Biochemist: The target is the bacterial small ribosomal subunit protein uS8, with this sequence: MNDRISDLLARLQNGIIARKETINVPVTKGNKGVLDILKREEMINGYENDPEDVTMFRVTYMYTDGEPEVSKFVRISKPGLRKYVTAKDIKPVMNGRGISIISTSQGLMSGAVAKSKKLGGELICEIW

The starting design is a 64-residue minibinder: GMTYEELREAVKEQYYSDPEFHEGLGKILNDFVNNNPDIDLEELFARLREMAIEFYQEWEKEHQ

In silico complex, binder last:
Amino acid sequence: MNDRISDLLARLQNGIIARKETINVPVTKGNKGVLDILKREEMINGYENDPEDVTMFRVTYMYTDGEPEVSKFVRISKPGLRKYVTAKDIKPVMNGRGISIISTSQGLMSGAVAKSKKLGGELICEIW
Amino acid sequence: GMTYEELREAVKEQYYSDPEFHEGLGKILNDFVNNNPDIDLEELFARLREMAIEFYQEWEKEHQ
Repeated sequence: MNDRISDLLARLQNGIIARKETINVPVTKGNKGVLDILKREEMINGYENDPEDVTMFRVTYMYTDGEPEVSKFVRISKPGLRKYVTAKDIKPVMNGRGISIISTSQGLMSGAVAKSKKLGGELICEIW
Repeated sequence: GMTYEELREAVKEQYYSDPEFHEGLGKILNDFVNNNPDIDLEELFARLREMAIEFYQEWEKEHQ
């Protein structure tokens, strides 16, 4: 019922706006999937289980020359209006400077990975 | 025995001081999350807390 991915994206966006070094987000499979993709794409420095609260990940942002590597998190598919794409229709985000995240039968992955695997799915968000 | 709060503080202390404990705890929690995609959030959090304590207690049994 609740849109956990929208909550994650909002937390991530708010932390960038506030120029925080770290933020906390709930330990869930969906959030972990998104964070794994962001780490692989070098859009965050990483994340770890927060020993102060094991129900939370502590996410460390990546800043280069004082500027965040990622600046925008946009939810695309919403519970009230889902958006699906075929592998063929997956397009680059910001001319390749950003990524999309697709929910496929094999889990969450970037649009580039989904396309290379010829998998379509639900277009969850775009991040740049 | 130790209270929940004492156990939670013990887990935190061990996590920061012992890289092997840190890695092992992370793996156990993350594996559970990956294997339980449809779990209710409140139940998930309760289970994560329990698993952290159980992992610490088993860790202590392995030390003299």

How does it sit?

Structural biologist: Every structure and outcome here is a computational prediction, with no assay behind it. Three binder helices meet the target. On helix 1, K12 forms a salt bridge with target E52, while Y15 and Y16 lie against target P51. On helix 2, N30 hydrogen-bonds to target N49, and V33 rests on target T28 and K29. Helix 3 lays L44, F45, L48 and A52 across the target's P26, V27, T28, V54 and T55.

Biochemist: With that as the parent sequence, what does Y15M+F45A do?

Structural biologist: This mutant is predicted to bind worse. It removes the aromatic rings that met target P51, P26 and T55, along with a hydrogen bond to the backbone of target N49. No reliable pose emerges, so blaming those losses is an inference.

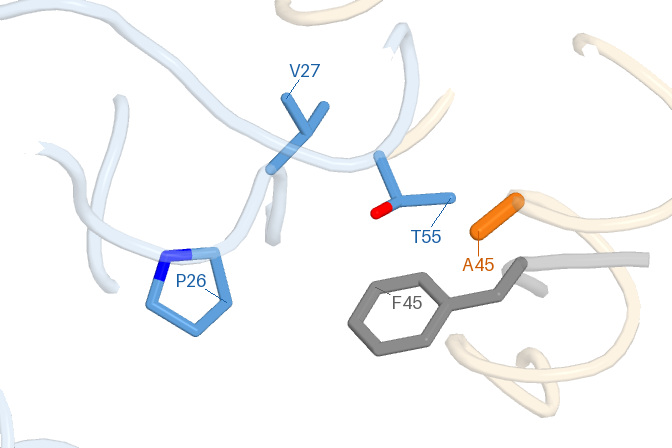
F45A overlaid on the parent's pose near target P26, V27 and T55, with the old side chain gray, the new one orange and target residues blue. Here and below, any dashes link polar atoms that lie close in one sampled model; only those that persist from model to model count as bonds in the text.

Biochemist: And Y15M alone?

Structural biologist: It is also predicted to be damaging, and its placement is uncertain. Methionine lacks the tyrosine hydroxyl, so this parent sequence may depend on the bond to target N49.

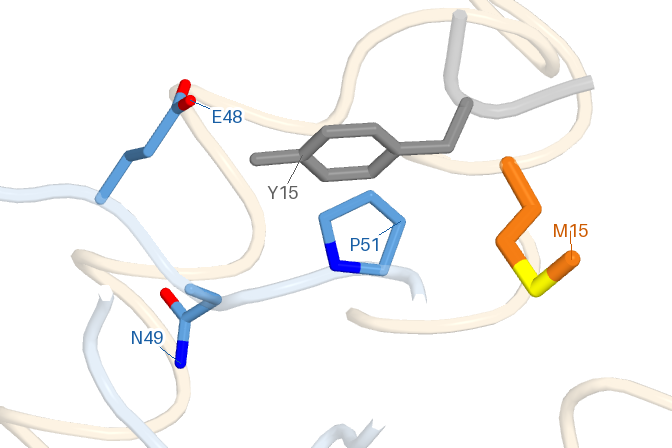
Y15M overlaid on the parent's pose beside target E48, N49 and P51.

Biochemist: What about L48Q, in helix 3?

Structural biologist: The modelled interaction gets weaker. Leucine sits against target V27, and a polar amide probably suits that greasy surface poorly, though the mutant has no dependable pose to show it.

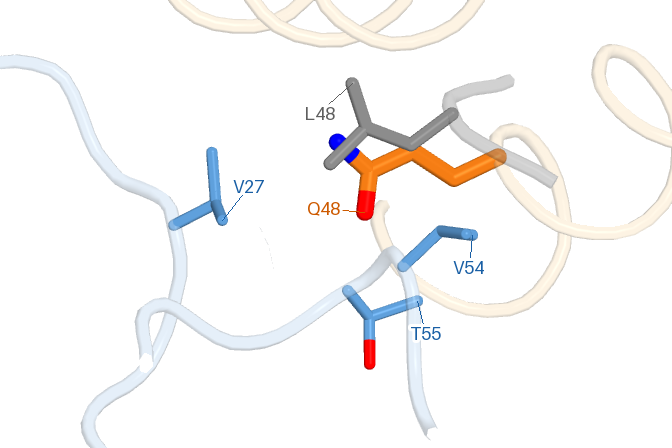
L48Q with target V27, V54 and T55.

Biochemist: How does I39M+F45D+A52I fare?

Structural biologist: It is inferior by the score and cannot be placed with confidence. Aspartate puts a charge where a ring covered target P26 and T55, isoleucine may crowd target V54, and binder loop residue I39 only grazed target R4. Their effects can't be separated.

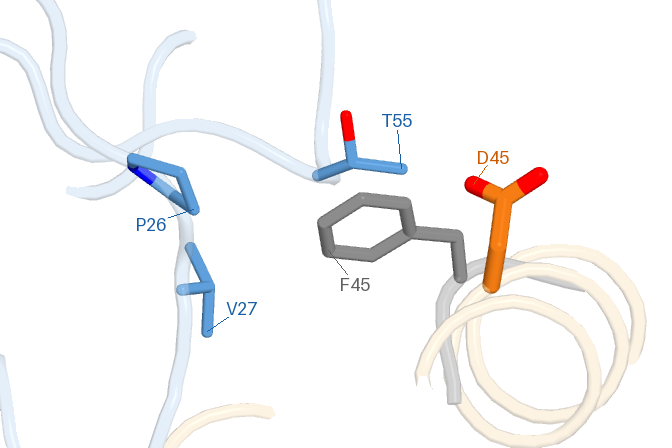
F45D overlaid on the parent's pose near target P26, V27 and T55.

Biochemist: What happens with N34D, on helix 2?

Structural biologist: It is predicted to be advantageous, and becomes the parent sequence. The backbone hydrogen bond to target K29 remains, while the new carboxylate lies against target K32 in a salt bridge. Aspartate offers a complementary charge at almost the same size.

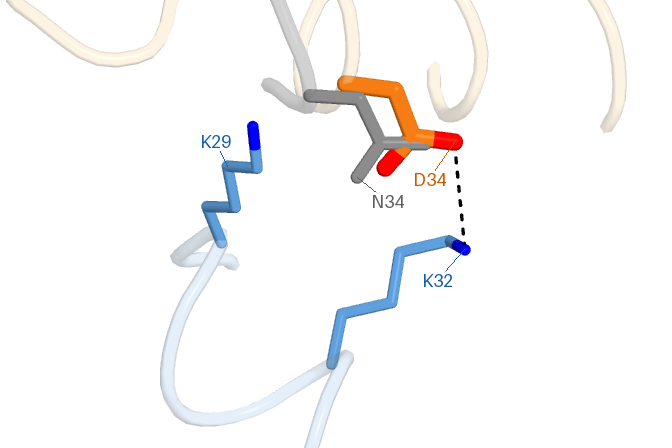
N34D with target K29 and K32.

Biochemist: On that background, N30F+F45A?

Structural biologist: Predicted binding is far worse, with no trustworthy pose. N30 touched target K32 and hydrogen-bonded to target N49, a bond that phenylalanine's ring cannot make. Alanine probably also gives up contact with target T55.

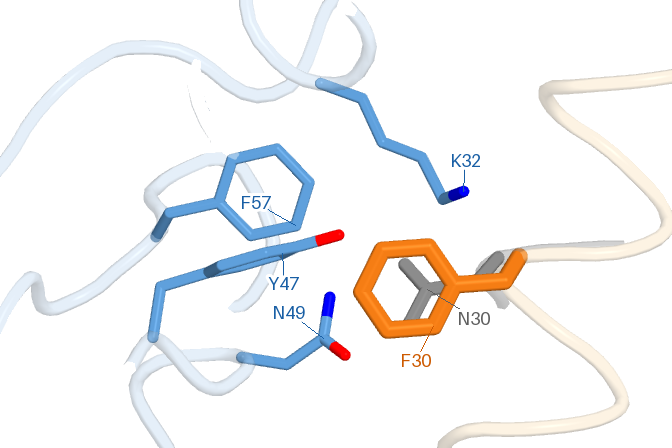
N30F overlaid on the parent's pose among target K32, Y47, N49 and F57.

Biochemist: And D34W+L41Y?

Structural biologist: The pair is predicted to be damaging. Tryptophan cannot keep the salt bridge to target K32, and tyrosine adds bulk where leucine just brushed target R4, V27 and T28. Where either ring settles is unclear.

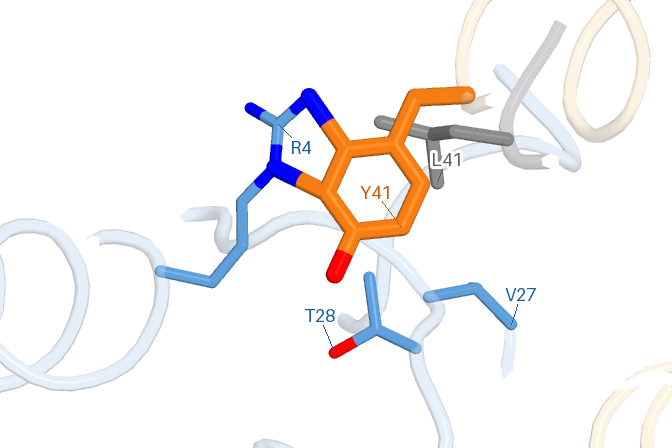
L41Y with target R4, V27 and T28.

Biochemist: What about L41D?

Structural biologist: It is predicted to be tolerated, about level with the parent sequence, and isn't kept. Aspartate gains a salt bridge to target R4, but binder D34 loses its backbone bond to target K29. The two changes may cancel.

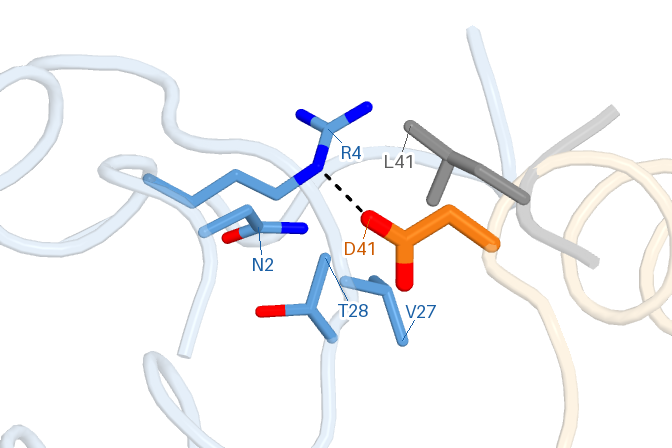
L41D with target N2, R4, V27 and T28.

Biochemist: What does K12A+Y15M+F45P do?

Structural biologist: This mutant is predicted to bind far better, and all three mutations are carried forward. A12 still touches target P51 but gives up the salt bridge to target E52. M15 lies against target N49 and P51 without tyrosine's hydrogen bonds, and P45 keeps contact with target T55. Elsewhere, binder Y16 reaches target E52, binder H22 moves its hydrogen bond from target E48 to the backbone of target N49, and binder L29 eases off target V54.

Y15M was unfavorable alone, so context seems to matter. Smaller side chains may let helix 1 settle differently, but the contacts don't explain so large a gain.

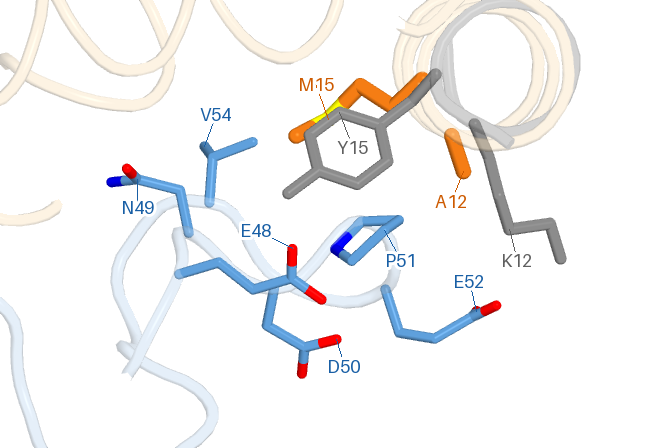
Y15M and K12A with target E48, N49, D50, P51, E52 and V54.

Biochemist: From there, L29F+N30R+V33I?

Structural biologist: The modelled interaction gets much weaker, and the pose is unresolved. All three enlarge helix 2 side chains facing the target. Arginine may disrupt N30's fit among target K32, N49 and F57, though crowding by either neighbor could also contribute.

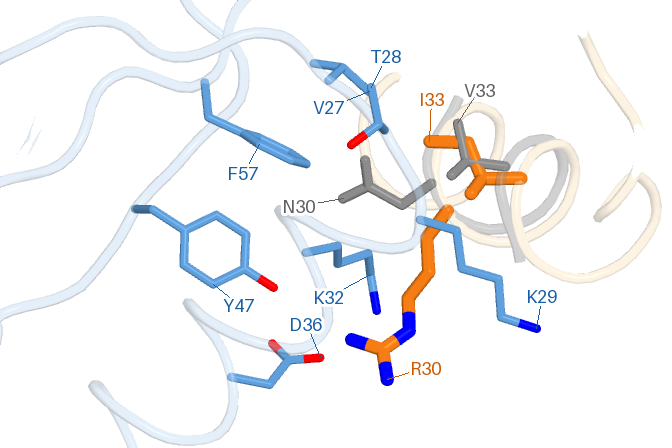
N30R and V33I overlaid on the parent's pose near target T28, K29, K32 and F57.

Biochemist: How about L29V+P45I?

Structural biologist: It is far inferior by the score, with no convincing placement. Valine shortens a side chain that only skimmed target N49 and V54, while isoleucine replaces the proline against target T55. Proline may shape helix 3 usefully, but this pair can't establish that.

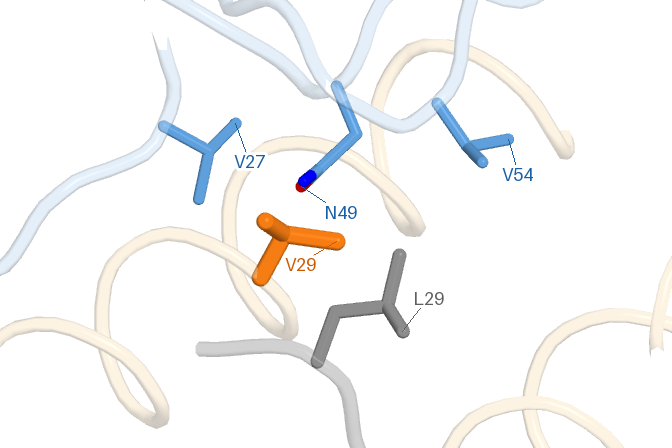
L29V overlaid on the parent's pose near target V27, N49 and V54.

Biochemist: And V33H+P37Y?

Structural biologist: That is predicted to be severely damaging. A larger, polar histidine replaces the valine against target T28 and K29, and the binder's loop loses a rigid proline near target K29. Either could spoil the fit, but the new arrangement is uncertain.

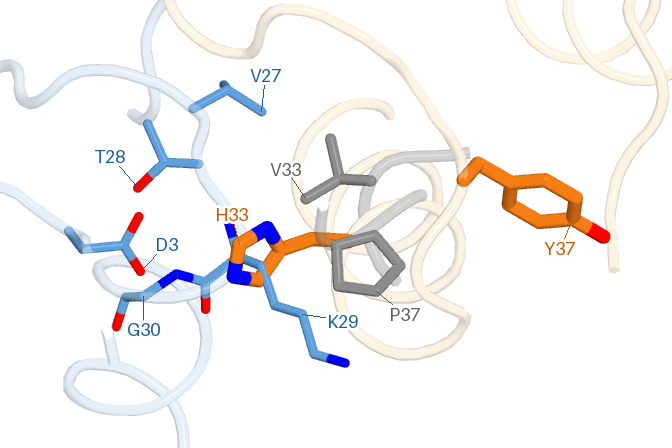
V33H and P37Y overlaid on the parent's pose near target D3, V27, T28, K29 and G30.

Biochemist: What of R8E+M15L, in helix 1?

Structural biologist: It is predicted to bind much worse. Leucine keeps target P51 but loses target N49, and binder A12 slips off target P51. Branched leucine may fit less well than flexible methionine. R8 also lay just within reach of target E52, which could repel a glutamate.

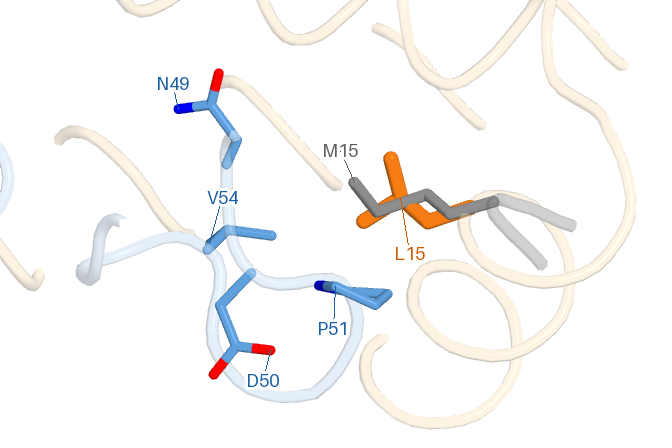
M15L with target N49, D50, P51 and V54.

Biochemist: And L25M+L44R?

Structural biologist: The modelled interaction weakens. R44 stays on target T28 and adds a hydrogen bond to the backbone of target V27, while binder L41 loses target T28 and M25 makes no lasting contact. Binder L29 and V33 actually gain packing, so the contacts don't readily explain the decline.

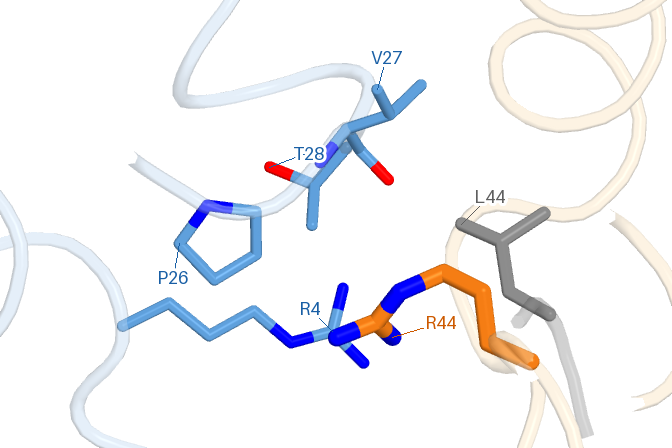
L44R with target R4, P26, V27 and T28.

Biochemist: How does V11I+L41D fare?

Structural biologist: It is superior by the score and becomes the parent sequence. D41 keeps leucine's contact with target T28, adding a salt bridge to target K29 and a hydrogen bond to that residue's backbone. I11 has no stable target contact, though nearby binder R8 now pairs with target E52. Aspartate's partner differs from that in the earlier L41D mutant, which may explain the different outcome, but V11I could share the credit.

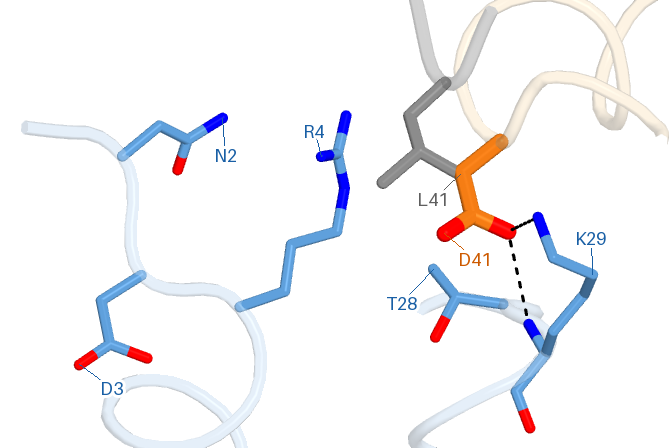
L41D with target N2, D3, R4, T28 and K29.

Biochemist: What about Y16E+D41L+E60K?

Structural biologist: This combination is predicted to be damaging. E16 still touches target P51, but replaces a hydrogen bond to target E52 with a like charge beside it. L41 rests on target R4 and gives up the polar links to target K29. Both changes plausibly hurt, whereas binder position 60 stays clear of the target.

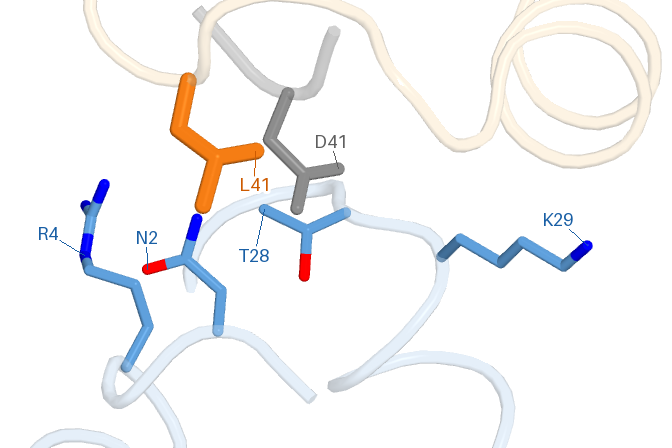
D41L with target N2, R4, T28 and K29.

Biochemist: And A10P+H22R?

Structural biologist: The modelled interaction gets stronger, and both mutations are kept. On helix 2, arginine turns histidine's hydrogen bond with target E48 into a salt bridge. Binder position 10 has no lasting contact before or after, yet binder Y4 now lies against target V54 and hydrogen-bonds to its backbone. Proline might redirect the start of helix 1, though neither mutation is isolated.

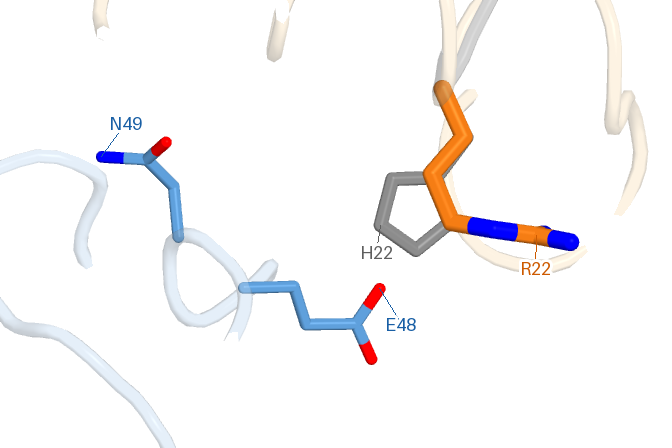
H22R with target E48 and N49.

Biochemist: Which design is best overall?

Structural biologist: The one carrying A10P+V11I+K12A+Y15M+H22R+N34D+L41D+F45P. It is predicted to bind far better than the start, with a confidently modelled interface: GMTYEELREPIAEQMYSDPEFREGLGKILNDFVDNNPDIDDEELPARLREMAIEFYQEWEKEHQ

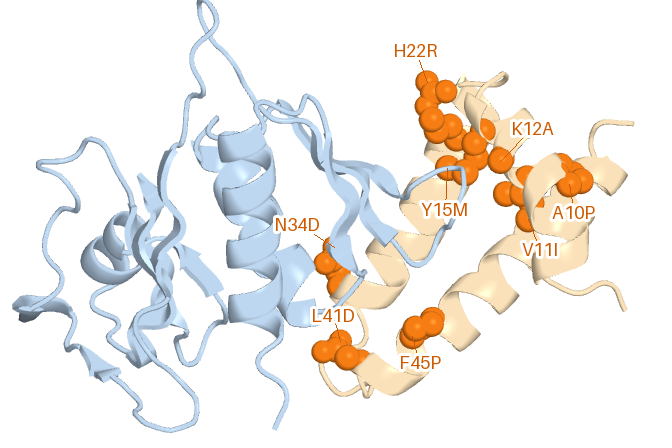
The whole final complex, with the target pale blue, the binder pale orange and side chains that differ from the start as orange spheres.

Biochemist: So what does this target want from a binder?

Structural biologist: The predictions favor complementary charges around a compact, largely nonpolar contact. Binder D34 pairs with target K32, the one gain traced to a single mutation. Likewise, binder D41 meets target K29, binder E42 meets target R4, and binder R22 meets target E48.

Between them, the models favor a small amide at binder position 30 for target N49, valine at 33, and nonpolar L29, L44, P45, L48 and A52 over the target's V27, T28, V54 and T55. On helix 1, small A12, flexible M15 and aromatic Y16 cover the target's P51 and E52 loop, while binder Y4 reaches target V54.

They disfavor mutants that put acids near target E52, add bulk at binder positions 30 and 33, or bring polar side chains to 45 or 48, although most of that evidence comes from combined mutations. They also favor judging a mutation in context, since Y15M and L41D offer no predicted gain alone, yet both belong to the best design.